Swapping residues in a nanobody against a DUF3558 protein

The target is a bacterial DUF3558 domain-containing protein.

Target sequence: MHKFAPLFIALITASTASFGVSAADPGNRACKIFTPDLGQSILGGPVKESSRNAEADTEVGKTWVSHAGYSLTGGDKSQVSLLIRHAASKEETKNVFEQSKATFKGVDVAGLGDAAYRTTTPPQLNVRKGSDWLIFMCGTFSAPDTAGQEKAAKAVLPKITD

Starting nanobody, numbered sequentially along the chain: QVQLQESGGGLVQPGGSLRLSCAASGRTDNIFYSSWFRQAPGKEREFVAVAYIEFKISFYADSVQGRFTVSRDDAKNTVYLQMNSLKPEDTAVYYCAILQSSPGEKSKKYWGQGTQVTVSA

Folding the sequences together gives this model.
């Protein structure tokens, strides 16, 4: 982050009555939880951040969405990513989670969050915990890494709080 | 509550292109994802693509990766499937589906009626 970015951000937020960080740019919660070091540990080598890691969390209706992604700087371009959807309630999260599982023919995975399922197409590990739906992808399109998905989930889930 | 209408199907030669549209009407806010599925005669409906609207991220089945692209026109509530380098194996009825998740309401899944794509010499 260069000094010009803070001055630009400060000018944009000068019109708010906010104390501290602007409500219009709440940061990126997924990146705080799913760090570059964790991405490197999962992928087994140096990583670069997805260009989308610079995006702040956004409110869509009454939900907040967040994204973090990392890819190997060399080799097969393996990637690992986390999407978080924070819904207005635990019941909404459960409802969309179950309907998505049915649509994409998810297979239950035991021992992760409140419930979890894996899909083959797209190759995802889906976990719900409270009002959060977490989607993990790992590997490449042709060689999904289900162990990497699970490793990421186990590292991230303790950091998901109410 | 939401009606989906697919269009843009037809007969095309191998290597050709088609653009499918899925127009949503009715209460079209709070769409979590839009997706495309297809069903060939005698086969189960299979996943083609999904666009997570809120995340602005799309995913594709391996069989279409690199050939098909999903895009969206938010002002028209229309999702597109651009299909390039078409193969006979792409012959199917193509369906769009959405998941709508509005706060305070049960989420609902809607399907279109389908549009036929035929890839034949």
């Amino acid at each position: 982050m260069h000094k010009f970015a803070p001055l630009f951000i400060a000018l944009i937020t000068a019109s708010t009555a906010s104390f501290g960080v602007s409500a219009a740019d709440p940061g990126n919660r997924a990146c705080k939880i799913f760090t570059p070091d964790l991405g490197q540990s999962i992928l087994g080598g140096p990583v670069k951040e997805s260009s989308r890691n610079a995006e702040a969390d956004t409110e869509v209706g009454k939900t907040w969405v967040s994204h973090a992604g990392y890819s190997l700087t060399g080799g097969d371009k393996s990637q690992v990513s986390l999407l978080i959807r924070h819904a207005a309630s635990k019941e909404e999260t459960k409802n969309v989670f179950e309907q998505s599982k049915a649509t994409f023919k998810g297979v239950d995975v035991a021992g992760l969050g409140d419930a979890a399922y894996r899909t083959t197409t797209p190759p995802q590990l889906n976990v719900r915990k409270g009002s959060d739906w977490l989607i993990f992808m790992c590997g490449t399109f042709s060689a999904p890494d289900t162990a990497g998905q699970e490793k990421a989930a186990k590292a991230v889930l303790p950091k998901i709080t109410d | 509550q939401v009606q989906l209408q697919e269009s843009g199907g037809g007969l095309v030669q191998p290597g050709g292109s088609l653009r499918l549209s899925c127009a949503a009407s009715g209460r079209t806010d709070n769409i979590f994802y839009s997706s495309w599925f297809r069903q060939a005669p005698g086969k189960e409906r299979e996943f083609v693509a999904v666009a997570y609207i809120e995340f602005k991220i799309s995913f594709y089945a391996d069989s279409v990766q690199g050939r098909f692209t999903v895009s969206r026109d938010d002002a028209k509530n229309t999702v597109y499937l651009q299909m390039n380098s078409l193969k006979p194996e792409d012959t199917a009825v193509y369906y769009c589906a959405i998941l709508q998740s509005s706060p305070g309401e049960k989420s609902k899944k809607y399907w279109g009626q389908g549009t036929q794509v035929t890839v034949s010499a």

Every structure here, and every gain, loss or tie in binding, is a computed estimate rather than a measurement.

In which direction does Y33P+S101T push predicted binding? The binder's Y33, in CDR1, hydrogen-bonds to target T103 and rests on target F104; its S101, in CDR3, hydrogen-bonds to target E92.

Prediction: Steeply downward. The candidate has no reliable modelled pose, so its contacts cannot be read. Proline removes the aromatic ring and restricts the backbone, which may contribute. The starting design remains the parent sequence.

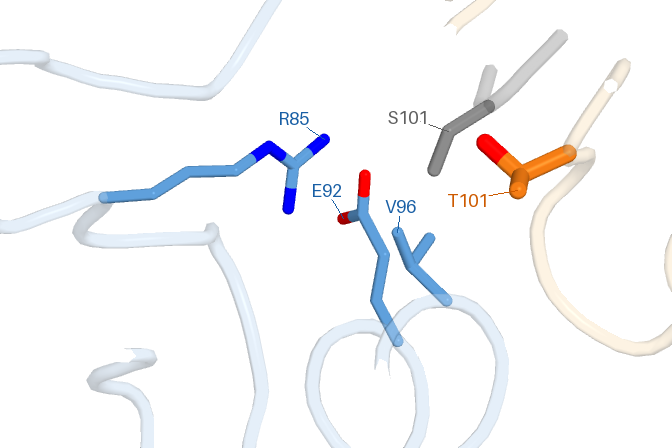
S101T near target R85, E92 and V96, with the old side chain gray, the new one orange and target residues blue. Only one of the repeated predictions is pictured each time, with dashes for its possible hydrogen bonds; the text follows the consensus of the predictions, so the two can differ.

With K108Y+K109T, both in CDR3, is the binder predicted to become less sticky? Its K108 has no steady partner, while K109 lies against target T103 and hydrogen-bonds to it.

Prediction: No, much stickier, and this candidate becomes the parent sequence. The pose shifts. T109 hydrogen-bonds to target Q99 through both backbone and side chain, and Y108 only grazes that residue. Binder F32 gains packing on target V65 and L83, although binder E54 loses its salt bridge to target R85. A short hydroxyl side chain plausibly suits the glutamine's amide, but the two swaps share the credit.

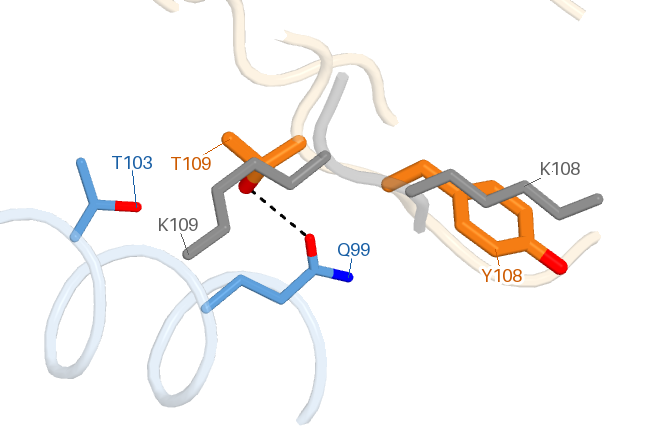
K108Y and K109T beside target Q99 and T103.

Does K56R+L99Y improve, impair or maintain predicted binding? The binder's K56, in CDR2, brushes target R52, and its L99, in CDR3, nestles against target V96 and W133.

Prediction: Likely impairs it greatly, so the parent sequence stays. R56 forms a salt bridge with target E55 but sits close to the like charge of target R52. Y99 keeps target V96 and loses W133. Repulsion and poorer nonpolar fit could both contribute.

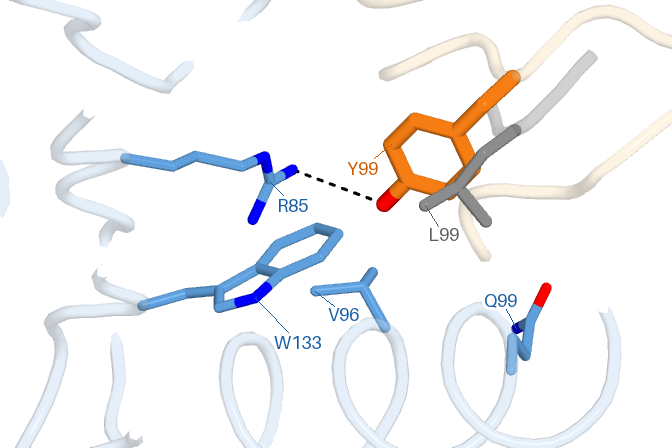
L99Y among target R85, V96, Q99 and W133.

Which way does N30D+L99F move predicted binding? In CDR1, binder N30 touches target G61 and hydrogen-bonds to its backbone; binder L99 contacts target V96 and W133.

Prediction: Far downward, and the candidate is dropped. D30 preserves the hydrogen bond, but F99, like tyrosine, loses target W133. A flat ring may fit this spot less well than branched leucine, though the new charge could also cost something.

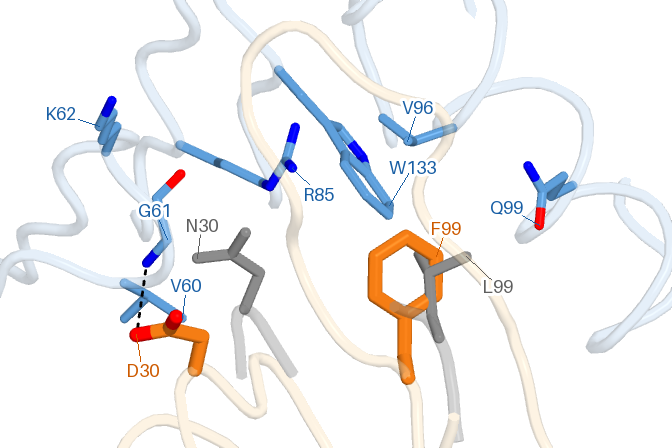
N30D and L99F with target V60, G61, K62, R85, V96, Q99 and W133.

Does K56R+T109Y make the modelled binder less sticky? Its K56 is just within reach of target R52, and its T109 holds target Q99 by hydrogen bonds.

Prediction: Yes, much less sticky; neither swap is kept. The pose moves, and Y109 leans on target T103 without the bonds to Q99. R56 again pairs with target E55 while approaching R52. The salt bridge seems too little to offset the repulsion and lost bonds.

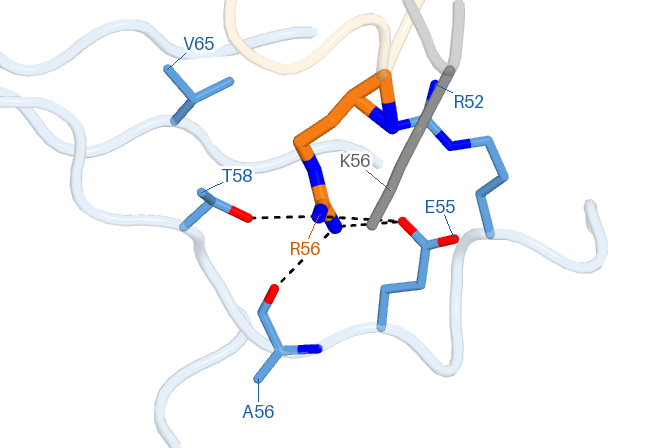
K56R near target R52, E55, A56, T58 and V65.

Estimate whether N30H+L99F improves, impairs or maintains binding. Binder N30 bonds to the backbone of target G61, and binder L99 sits against target V96 and W133.

Prediction: Likely impairs it severely, leaving the parent sequence unchanged. H30 hardly reaches target G61. F99 contacts target V96 and Q99 but not W133, and binder T109 loses its hydrogen bonds to target Q99. A ring at binder position 99 is the recurring suspect, perhaps also disturbing its CDR3 neighbors.

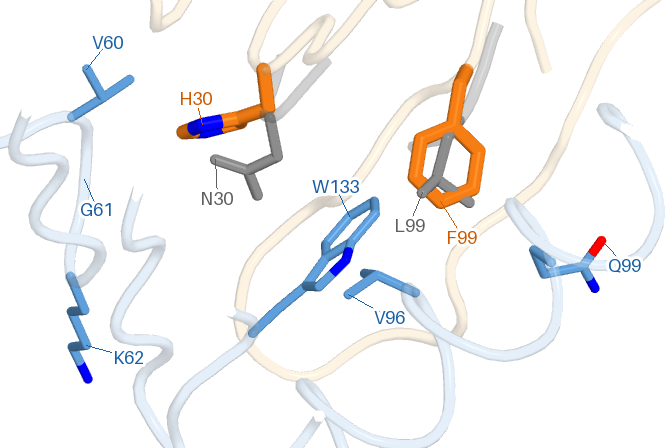
N30H and L99F with target V60, G61, K62, V96, Q99 and W133.

In which direction does I31Y+Y33H, in CDR1, push predicted binding? The binder's I31 skims target V60, while its Y33 now lies on target S100 and F104.

Prediction: Downward, so the candidate is set aside. Y31 finds no lasting partner, and H33 retains target F104 but not S100. The smaller, more polar histidine may only partly replace tyrosine.

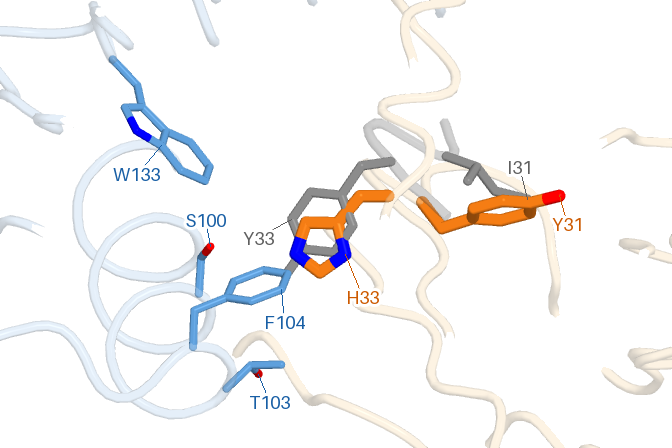
I31Y and Y33H with target S100, T103, F104 and W133.

With I57N+S101G, is the binder expected to become less sticky? Its I57, in CDR2, presses on target R52 and H67, and its S101 hydrogen-bonds to target R85 and E92.

Prediction: No, about equally sticky, and the parent sequence is retained. Both new residues make only faint contact, but binder N30 picks up hydrogen bonds to target R85 and E92. That takeover may compensate for the missing serine hydroxyl.

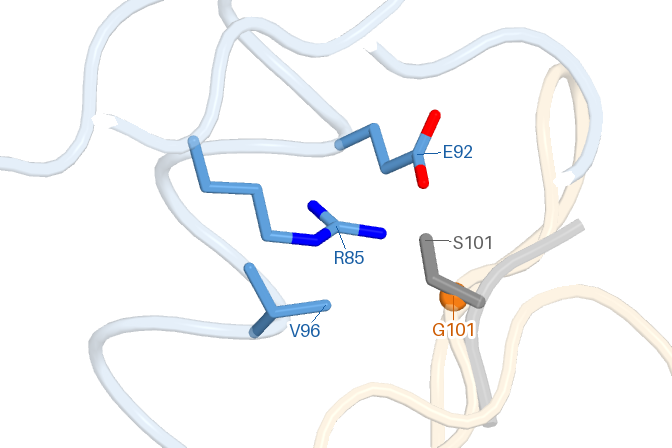
S101G near target R85, E92 and V96.

Does K56A+I57T improve, impair or maintain modelled binding? In CDR2, binder K56 grazes target R52, while I57 rests on target R52 and H67.

Prediction: Likely maintains it, so the parent sequence stands. Both smaller side chains only brush target R52. In a shifted pose, binder E54 regains its salt bridge to target R85, and binder F55 replaces F32 against target L83. These trades may balance, suggesting that neither original side chain is essential.

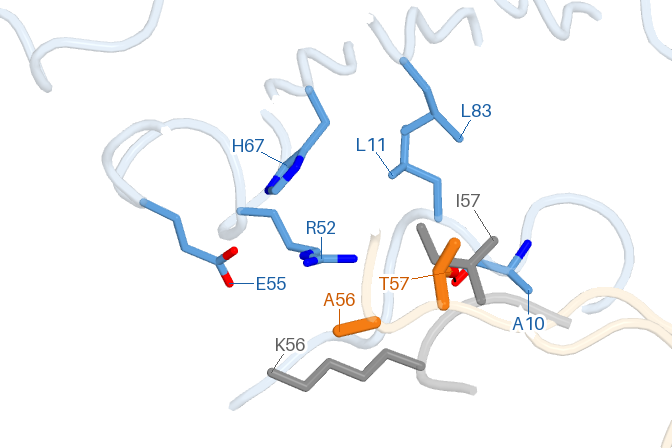
K56A and I57T with target A10, L11, R52, E55, H67 and L83.

Where does Y52M+Y108L send predicted binding? The binder's Y52, in CDR2, lies against target L83 and I135 and hydrogen-bonds to target Q124; its Y108 lightly touches target Q99.

Prediction: Sharply downward, and the swaps are discarded. L108 keeps the light touch, but M52 loses both the packing and the hydrogen bond. That makes Y52M the likelier cause: tyrosine offers a ring to the nonpolar strand residues and a hydroxyl to the glutamine.

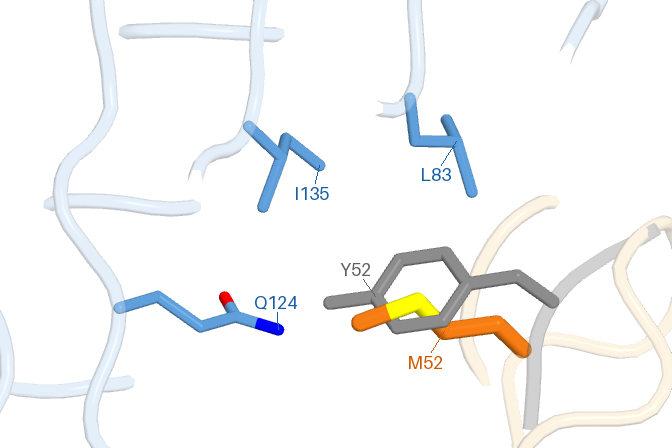
Y52M beside target L83, Q124 and I135.

Is the S35F+P103N candidate predicted to be less sticky? Binder S35, in CDR1, just reaches target F104, and binder P103, in CDR3, leans on target K62.

Prediction: Yes, by a wide margin, so it is not kept. N103 has only glancing contacts. F35 settles on target T103 and F104, but binder V50 loses target F104, and binder S107 and T109 lose their backbone bonds to target Q99. The added bulk may displace more useful contacts.

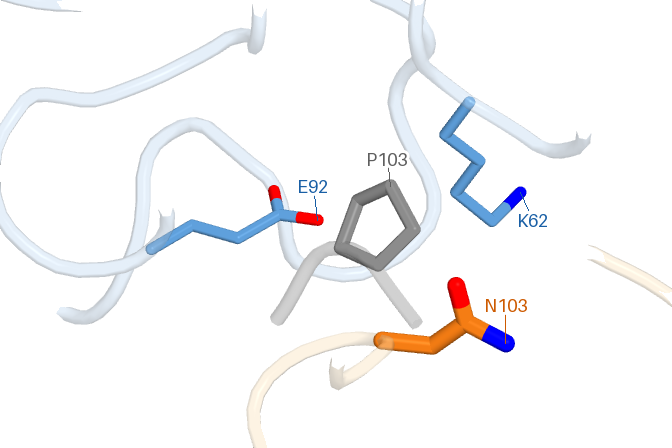
P103N near target K62 and E92.

Estimate whether S101Y+T109Y, in CDR3, improves, impairs or maintains binding. Binder S101 hydrogen-bonds to target R85 and E92, and binder T109 to target Q99.

Prediction: Likely impairs it greatly; the parent sequence holds. The pose shifts, with Y101 lying along target E92, N95 and V96 and Y109 scarcely meeting the target. Neither reproduces the old hydrogen bonds, probably because tyrosine carries its hydroxyl much farther from the backbone.

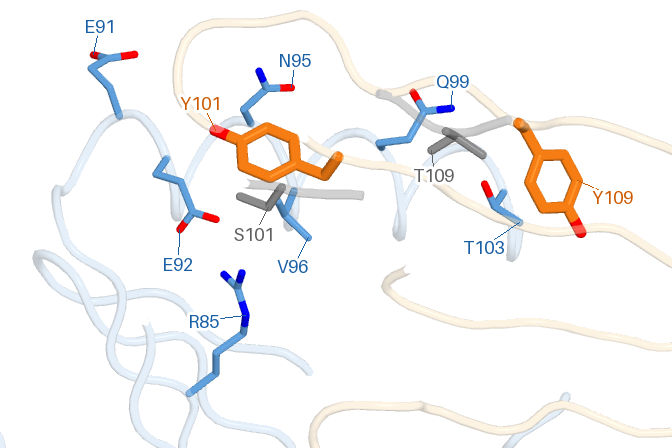
S101Y and T109Y with target R85, E91, E92, N95, V96, Q99 and T103.

In which direction does Y33G+S101T push computed binding? The binder's Y33 covers target S100 and F104, and its S101 bonds to target R85 and E92.

Prediction: Far downward, and the candidate is dropped. G33 has no steady contact. T101 touches target V96 but makes neither hydrogen bond, despite its hydroxyl. Losing the ring and adding a branch in a tight spot may both hurt.

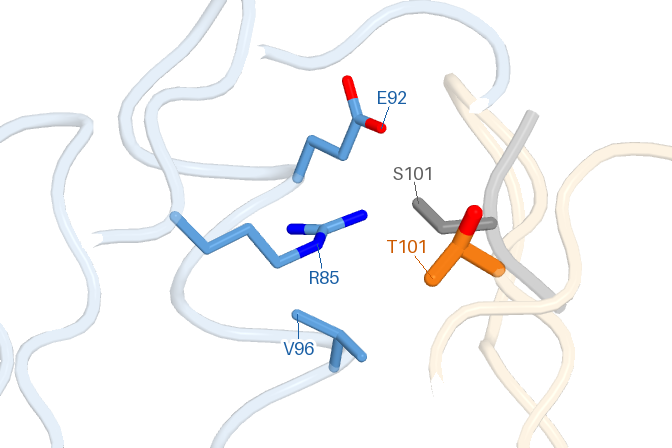
S101T beside target R85, E92 and V96.

With Y52G+K56Y, in CDR2, does the modelled binder become less sticky? Its Y52 engages target L83, Q124 and I135, while its K56 brushes target R52.

Prediction: Yes, far less sticky, so neither swap survives. No dependable pose emerges to show why. Together with the methionine candidate, this suggests that Y52 is an anchor, though K56Y may add to the loss.

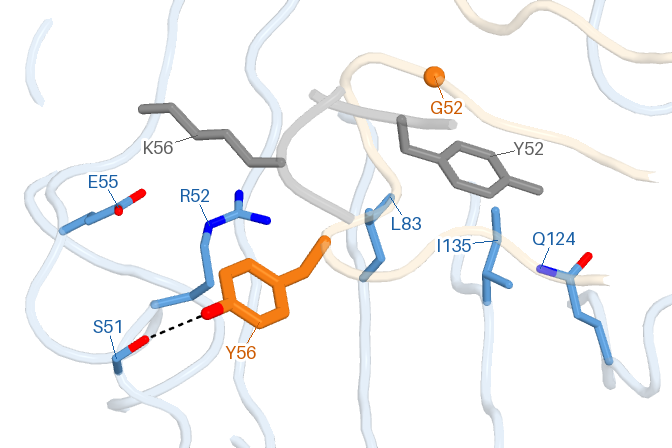
Y52G and K56Y with target S51, R52, E55, L83, Q124 and I135.

Does S58I+P103D improve, impair or maintain predicted binding? Binder S58, in CDR2, has no steady target contact, and binder P103 rests on target K62.

Prediction: Likely improves it, and this candidate becomes the parent sequence. I58 also lacks a steady partner, and D103 only skims target G61 and K62. A negative charge near that lysine could help, but no salt bridge appears, and these contacts do not explain the gain.

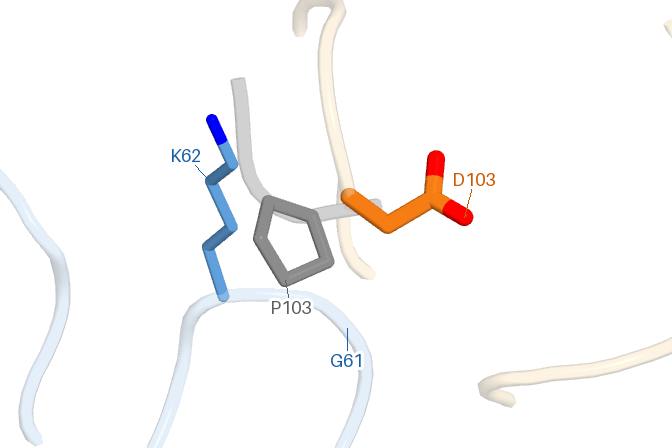
P103D near target G61 and K62, with the old binder laid onto the new pose.

Which way does Y33A+D103L move predicted binding? The binder's Y33 lies on target F104, and its D103 grazes target G61 and K62.

Prediction: Steeply downward; the parent sequence stays. The pose shifts, A33 has no lasting contact, and L103 leans on target K62. Binder S107 loses hydrogen bonds to target E92 and Q99. The missing ring is again a plausible cause, though the missing charge may matter too.

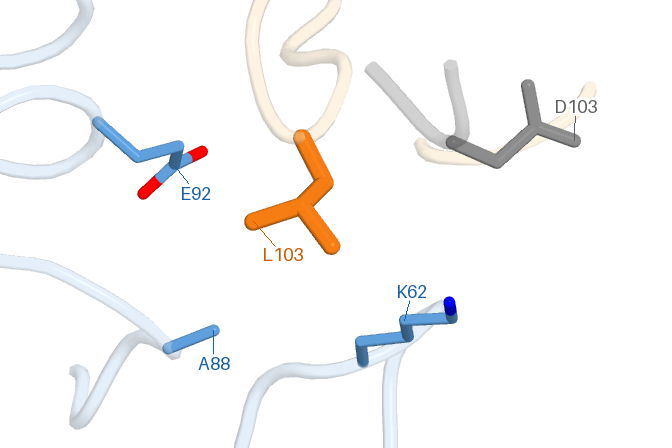
D103L near target K62, A88 and E92, with the old binder laid onto the new pose.

Is the binder expected to become less sticky with Y33H+F59Y? Its Y33 contacts target F104, and its F59, in CDR2, sits against target M137 and F141.

Prediction: Yes, less sticky, so the swaps are not adopted. H33 keeps target F104 and hydrogen-bonds to target S100, while Y59 loses target F141, perhaps because a hydroxyl suits that nonpolar patch poorly. Both H33 candidates lose less than those with proline, glycine or alanine there, consistent with a preference for a ring.

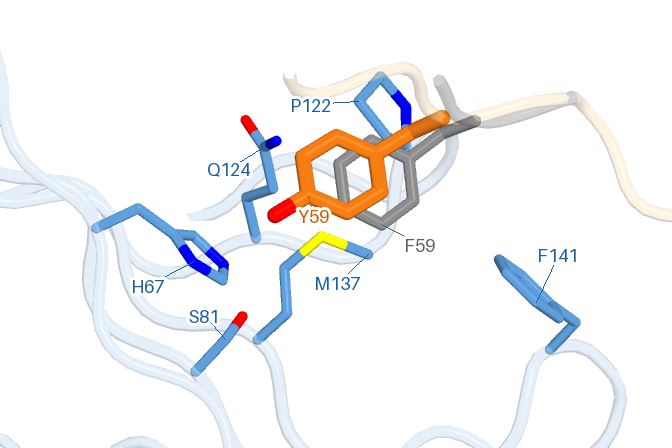
F59Y with target H67, S81, P122, Q124, M137 and F141.

Estimate whether S35G+S101L improves, impairs or maintains binding. Binder S35 lightly touches target F104; binder S101 contacts target V60 and hydrogen-bonds to target R85.

Prediction: Likely impairs it greatly, and the candidate is dropped. G35 has no steady contact, and L101 only brushes target R85 and V96, without a hydrogen bond. Every candidate with something larger than serine here has fared badly, suggesting limited room, though each carried a second swap.

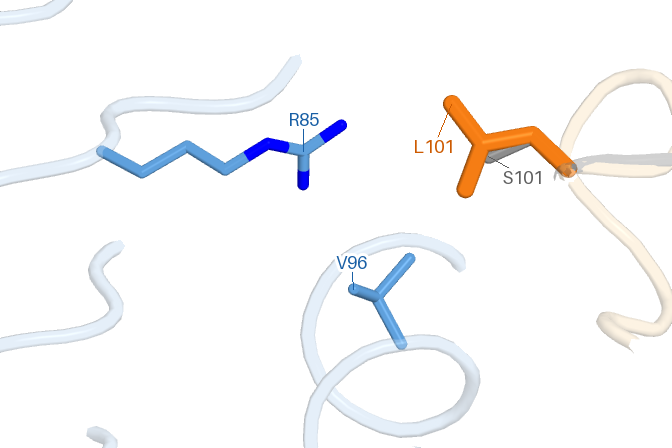
S101L near target R85 and V96, with the old binder laid onto the new pose.

The best design overall carries S58I+P103D+K108Y+K109T. It has a confidently modelled interface and is predicted to bind far better than the start.

Final sequence: QVQLQESGGGLVQPGGSLRLSCAASGRTDNIFYSSWFRQAPGKEREFVAVAYIEFKIIFYADSVQGRFTVSRDDAKNTVYLQMNSLKPEDTAVYYCAILQSSDGEKSYTYWGQGTQVTVSA

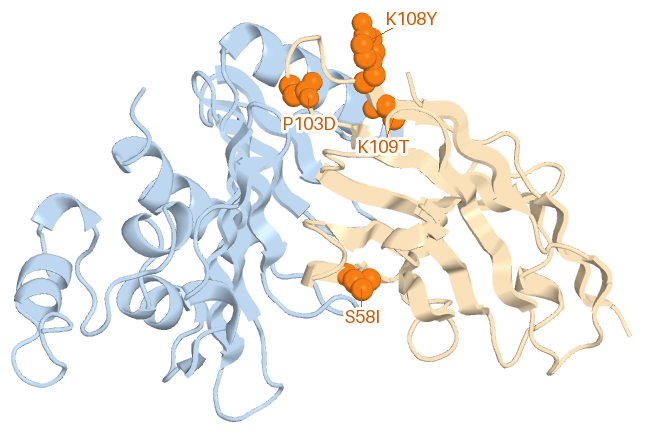
The whole final complex, with the target pale blue, the binder pale orange and the side chains that differ from the start as orange spheres.

What does this target want from a binder? The predictions favor aromatic side chains on its nonpolar strand surface: binder F32 against target V65, L83, W133 and I135, binder Y52 against target L83 and I135 with a hydrogen bond to Q124, and binder F59 against target M137 and F141. On the helix, binder Y33 joins framework F37 and F47 around target F104, and binder L99 fits against target V96 and W133. Small polar binder residues supply hydrogen bonds: N30 to target G61, S101 to target R85, and S107 and T109 to target Q99. Binder I58, D103 and Y108 accompany predicted gains without a clear role in the contacts.

The predictions disfavor replacing the binder's tyrosines at 33 and 52, putting rings at 35, 99 or 109, enlarging 101, and placing arginine at 56 beside target R52. Smaller residues at binder 56 and 57 appear tolerated. Because every candidate carries two swaps, these preferences for single positions remain inferences.